# Editing a minibinder against a JmjC domain-containing protein

The target is a JmjC domain-containing protein from Prymnesiophyceae, possibly a single domain of it.

Target sequence: MSGSEFVARIGLAAGGLPPLFYAAGERYYMQADLPAETIQAGRVPALWRSLLDSPAQPLRLWVSTRGATTPLHFDSADSFLAQMRGSKRVTFFPPAALRGLYPYPADHPLHRRARPSLYAAPDERAEDYPRFSEAAAVAQTIELHEGDVVIFPRNWWHNVETTSALSVSVGCRFV

Starting binder: RRRGRRFYLKVKMYPSDSGNESFEVFFPFPLDDLSDEESEDYFDDFFDEVFEIFRNRRNIILIRFRR

Co-folded model of the target and the binder:
Amino acid sequence: MSGSEFVARIGLAAGGLPPLFYAAGERYYMQADLPAETIQAGRVPALWRSLLDSPAQPLRLWVSTRGATTPLHFDSADSFLAQMRGSKRVTFFPPAALRGLYPYPADHPLHRRARPSLYAAPDERAEDYPRFSEAAAVAQTIELHEGDVVIFPRNWWHNVETTSALSVSVGCRFV
Amino acid sequence: RRRGRRFYLKVKMYPSDSGNESFEVFFPFPLDDLSDEESEDYFDDFFDEVFEIFRNRRNIILIRFRR
């Protein structure tokens, strides 16, 4: 799928998801590098153009529907997330919360992911992960609305849940 | 009797891992009064300052467009 086709389908999602994105799941997301012609499509306000001129890495487009969740993890680079349409809930944990997040081992493919689910029943989570309450005590939850930008440092844990019927976000890792 | 719209860029800094305090700042932004080019220059300067603060303090920063 071309970048131009993808951007056109985002526009269609404003009135309903296209069949490609709507099929069966009701909860999904897509990650893609943002092509230059998409940036020039004129739906990117001056605010976003200032962000786009500086990134060390490709911009990534996130399209998702209500309930879609990026599981709790950290990245090794600084990041921003610009909320273009709809809303998301981002829950951050500082790097010092690691002890309560039980990451997968360093040699595991998921070594940047926390094992506890934020959506697990609290009693079950407390049984499986007794120190999780220590991490929960220092968590910060931010509701992102259209027009918001969040900038966060590397090594901070984050969980991202889509809270609107459709969400469109642009993300970037930078140095 | 309606005054011109006022828009604000809210900058909220969340507590850092190093123990820096959180705070909020509001920047007036008369978006309705600016051309596309003037808005671009304004945002360039604004984000230059924001990223300088970020480099120095390492906080989570939320930027919100407000009315």

All structures and outcomes here are model predictions, and none comes from an experiment.

## Step 1: R58→H

Q: The starting binder is the first reference. What happens when its loop residue R58 becomes histidine?

A: Predicted binding is weaker. Arginine forms a salt bridge with target D78, despite lying near the positive target R154. Histidine, shorter and mostly neutral, rests against target P153 instead, which apparently does not make up for the lost charge pair.

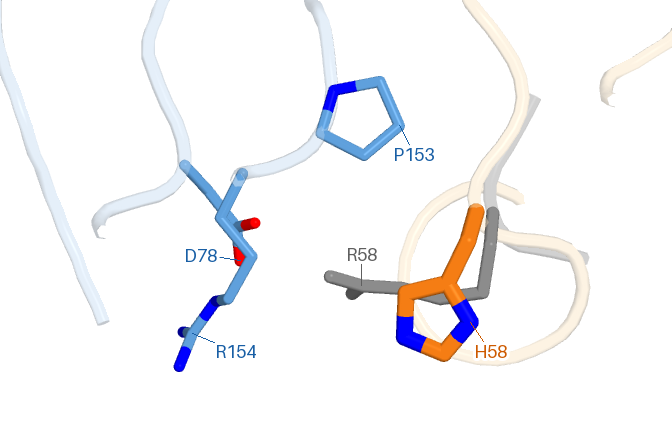
R58→H, with the old side chain in gray, the new one in orange, and target D78, P153 and R154 in blue. Each close-up shows one of several predicted models, with close polar atoms joined by dashes; some don't hold up in repeat predictions, and the text doesn't count them.

## Step 2: F65→I

Q: How does F65→I, in the binder's third strand, compare with the reference?

A: It is expected to enhance affinity, and this design becomes the reference. Phenylalanine only grazes target G147 and D148, whereas isoleucine packs against target L47. A strand-friendly side chain finding a hydrophobic partner plausibly explains the gain.

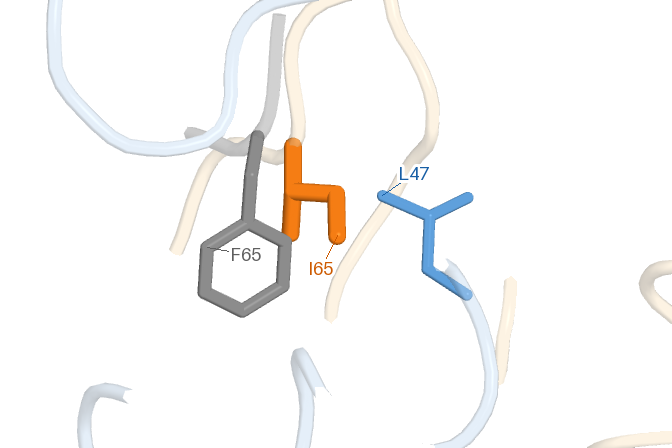
F65→I beside target L47.

## Step 3: I63→V

Q: In the same strand, what does shortening the side chain with I63→V do?

A: The edit is expected to hurt. Valine keeps the backbone hydrogen bond to target V149 but no longer packs against it. The binder shifts, and its first helix loses the hydrogen bonds from D44 to target S50 and the contact of F47 with target L51. Isoleucine's extra carbon may help seat the binder.

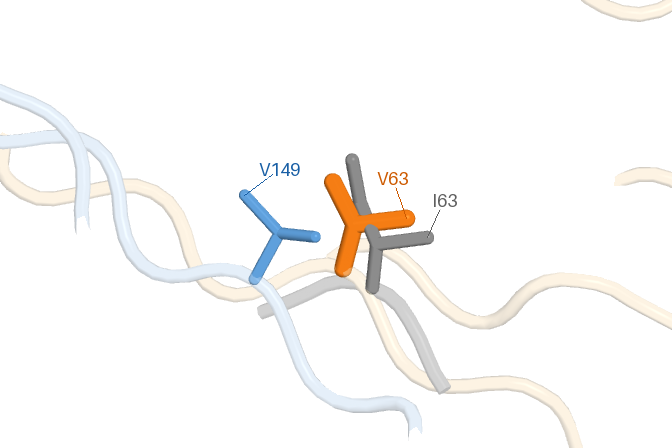
I63→V near target V149, with the old binder overlaid on the new pose.

## Step 4: I60→L

Q: How does the binder fare with the loop edit I60→L?

A: It is inferior by the score. Isoleucine sits against target F92, F152 and W156. Leucine keeps these partners and adds target I142, while binder S16 meets target W156. The added contacts do not explain the decline.

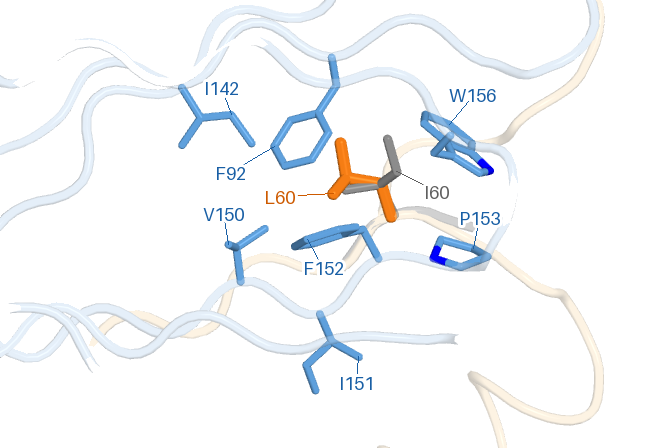
I60→L among target F92, I142, F152 and W156, with the old binder overlaid on the new pose.

## Step 5: I63→L

Q: The strand edit I63→L keeps the side chain's size but moves its branch. What follows?

A: Predicted binding is much weaker. As with valine, the backbone bond to target V149 survives while the packing disappears, and binder D44 loses its hydrogen bonds to target S50. This position seems to need isoleucine's shape as well as its volume.

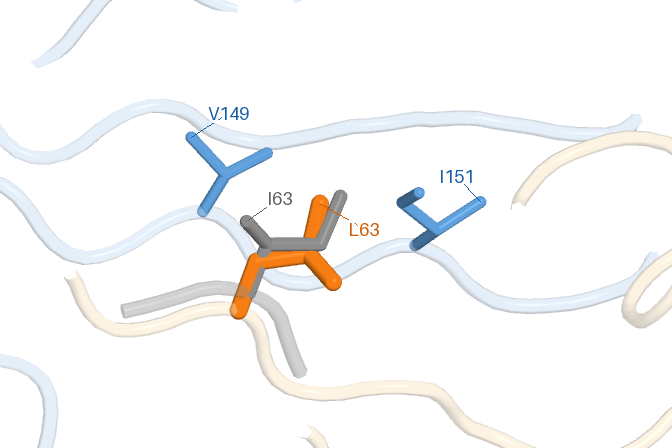
I63→L with target V149 and I151.

## Step 6: F51→L

Q: What is the effect of F51→L in the binder's first helix?

A: It is expected to reduce affinity. The ring spans target L51, I151 and F174, but leucine reaches only target L51. Thinner coverage of this hydrophobic patch probably outweighs a new contact between binder R58 and target P153.

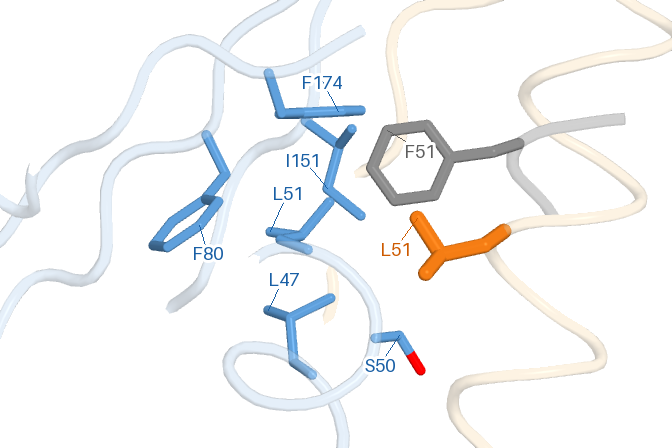
F51→L facing target L51, I151 and F174.

## Step 7: D17→N

Q: Does removing a charge from a binder loop with D17→N matter?

A: The design is predicted to bind more weakly. Aspartate lightly brushes target P94, P95, A96 and W156, and asparagine has no lasting contact. The loss may matter, though such faint contacts leave the cause uncertain.

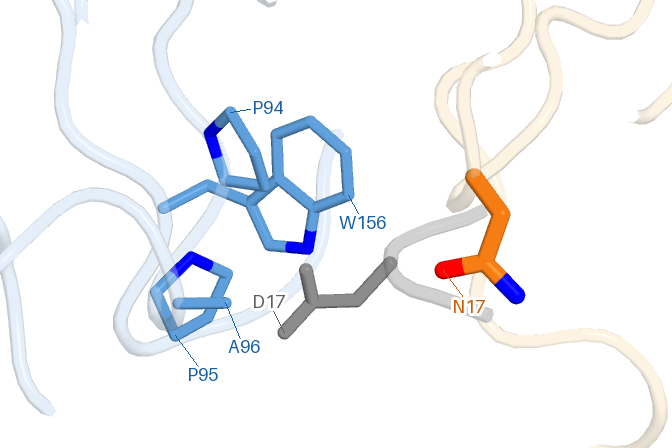
D17→N near target P94, P95, A96 and W156.

## Step 8: R64→K

Q: R64→K swaps one positive residue for another in the binder's third strand. How does it compare?

A: It is far inferior by the score. Lysine retains the packing and salt bridge with target D148 but loses arginine's hydrogen bond to the backbone of target E143. Charge alone appears insufficient, as arginine's broad guanidinium group can serve both partners.

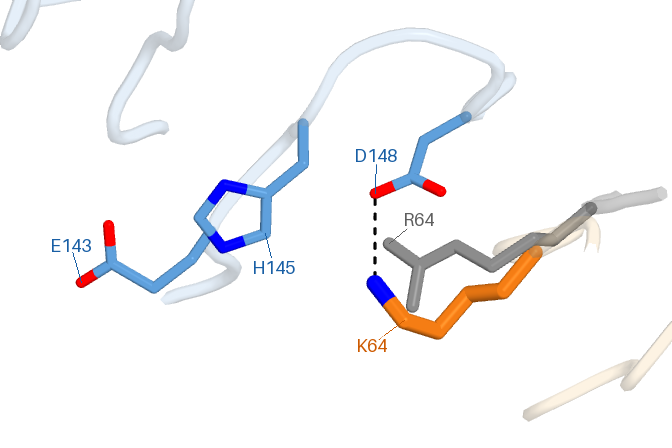
R64→K with target E143, H145 and D148.

## Step 9: L62→W

Q: What happens when L62→W puts a large aromatic ring on that strand?

A: Expected affinity is greatly reduced. Tryptophan keeps leucine's contacts with target I142 and D148 and adds a hydrogen bond to the latter. However, the binder moves, separating its F43 from target L47 and its D44 from target S50. The ring may fit only at the helix's expense.

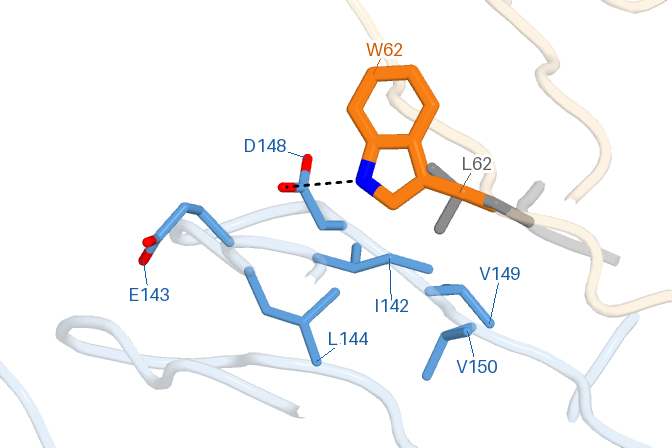
L62→W beside target I142, L144 and D148.

## Step 10: R58→W

Q: How does tryptophan fare in place of the binder's loop residue R58?

A: This edit is expected to hurt badly. It removes the charge that pairs with target D78, as histidine largely does. The complex cannot be modelled reliably, so no new contacts are available to explain the larger drop.

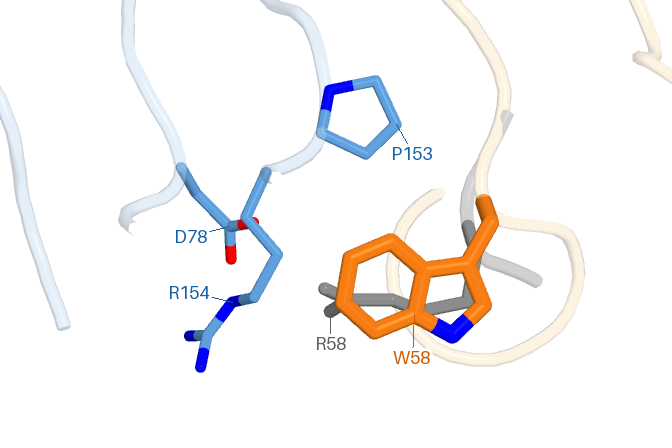
R58→W with target D78, P153 and R154.

## Step 11: E40→D

Q: E40→D shortens an acidic side chain in the binder's first helix. What is the result?

A: The design is predicted to bind much more weakly. Glutamate forms a salt bridge with target R49, whereas aspartate merely skims target R43 and R49. Binder F43 and D44 also lose their respective holds on target L47 and S50. Glutamate's reach seems to anchor this part of the helix.

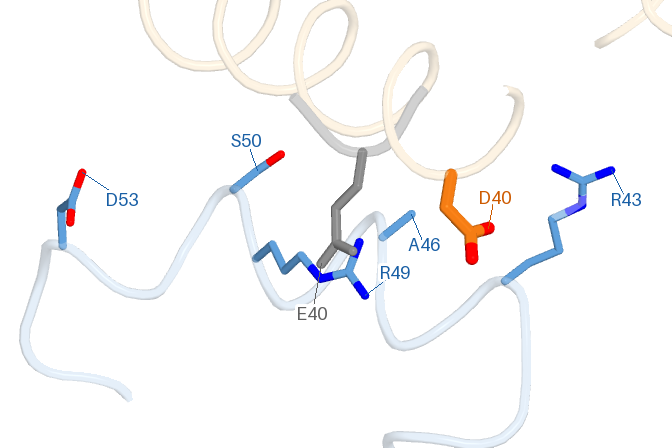
E40→D near target R43, R49, S50 and D53.

## Step 12: R64→H

Q: What does histidine do in place of R64 on the binder's third strand?

A: Predicted binding is far weaker. Histidine touches and hydrogen-bonds to target D148, but the salt bridge and the bond to the target E143 backbone are gone, along with helix contacts to target L47 and S50. Lysine also misses target E143, which suggests that this bond matters.

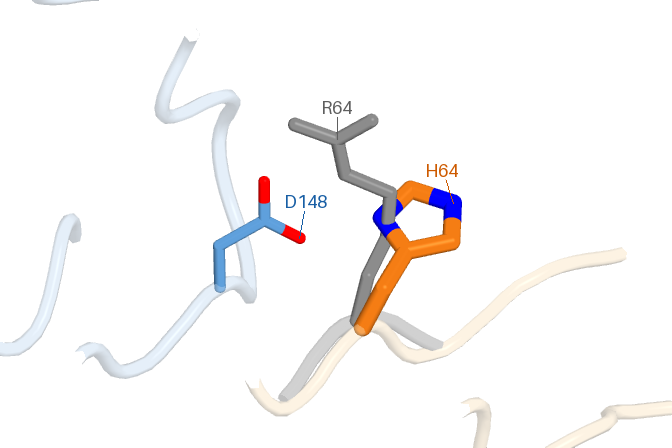
R64→H at target D148, with the old binder overlaid on the new pose.

## Step 13: L62→Y

Q: How does the binder's strand edit L62→Y compare with the reference?

A: It is expected to reduce affinity sharply. Tyrosine keeps leucine's partners, reaches target L144 and hydrogen-bonds to target D148. Yet the binder's helix loses contacts with target L47, S50 and L51. As with tryptophan, extra bulk here appears to unsettle the interface elsewhere.

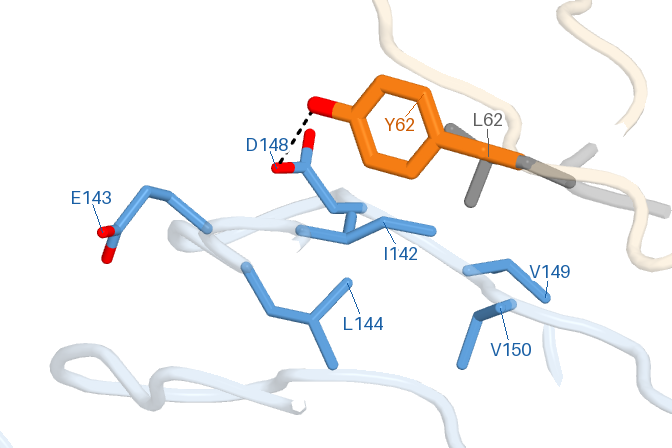
L62→Y beside target I142, L144 and D148.

## Step 14: R67→M

Q: What comes of R67→M at the binder's C-terminus?

A: By the score, the design is inferior. Neither residue contacts the target consistently. Elsewhere, binder S16 gains packing with target W156, and binder R66 gains a salt bridge with target D148. These changes leave the outcome unexplained.

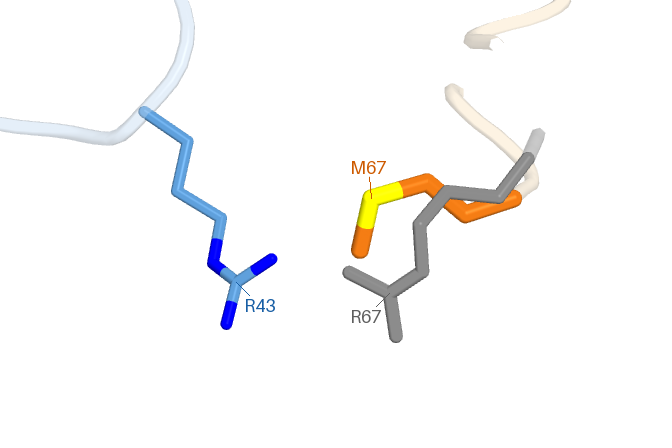
R67→M with target R43.

## Step 15: N59→S

Q: N59→S places a smaller polar residue in the loop before the binder's third strand. What happens?

A: The design is predicted to bind more tightly and becomes the reference. Both residues only brush target I151 and P153, and a backbone hydrogen bond between binder D44 and target S50 is lost. The contacts do not account for the gain, though serine may suit the loop's shape better.

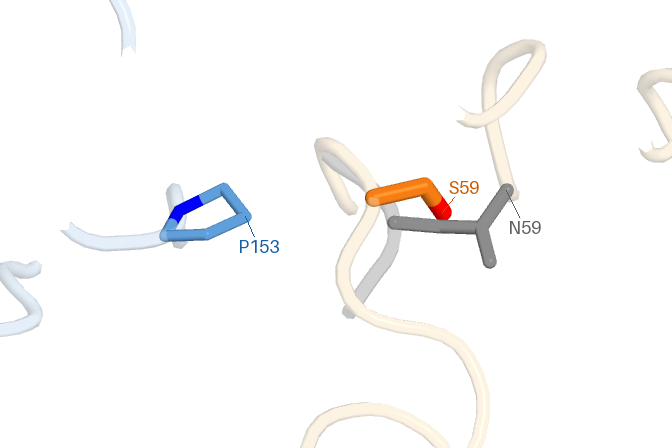
N59→S near target P153.

## Step 16: I60→L

Q: With S59 now next door in the binder's loop, what does I60→L do?

A: Predicted binding is about the same, so the reference keeps I60. Leucine adds target I142, V150 and F152 to the existing partners F92 and W156. Binder S16, F43 and D44 also gain contacts, but binder I65 leaves target L47. Gains and losses may cancel, and the contrast with step 4 suggests that an edit's effect can depend on its neighbors.

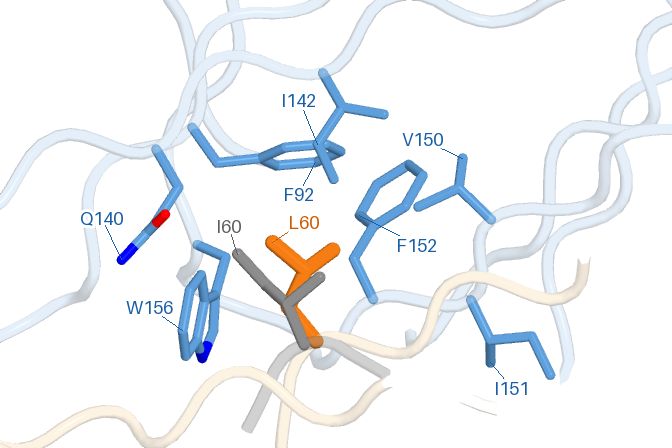
I60→L among target F92, I142, V150, F152 and W156.

## What this target wants from a binder

The best design carries F65→I and N59→S. It is far superior to the starting binder by the score, and its interface is predicted with confidence.

Final binder: RRRGRRFYLKVKMYPSDSGNESFEVFFPFPLDDLSDEESEDYFDDFFDEVFEIFRNRRSIILIRIRR

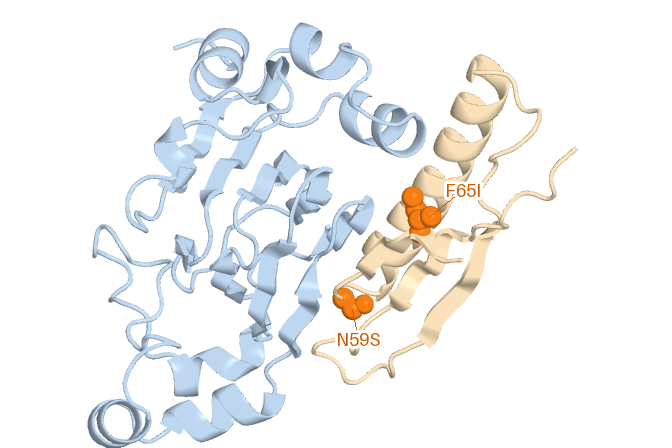
The final complex, with the target in pale blue, the binder in pale orange, and the side chains from F65→I and N59→S as orange spheres.

The predictions favor a binder strand whose I61 and I63 pair, backbone to backbone, with target I151 and V149. Along it, they prefer leucine over large aromatics at 62, and isoleucine over valine or leucine at 63. Arginine at 64 links target E143 and D148, and isoleucine at 65 reaches target L47.

On the binder's helix, they favor glutamate at 40 for target R49 and phenylalanine at 51 for the patch of target L51, I151 and F174. Binder F43, F47 and F54 extend the hydrophobic face and D44 bonds to target S50, although no edit tests those positions. In the binder's loops, the preferred residues are aspartate at 17, arginine at 58 for target D78, and serine at 59. Isoleucine at 60 lies against target F92 and W156, where leucine brings no predicted benefit.

The predictions disfavor trimming side chains that span hydrophobic patches or reach polar partners, even when the swap looks conservative. They also disfavor added bulk that wins a local contact while loosening the helix from target L47, S50 and L51.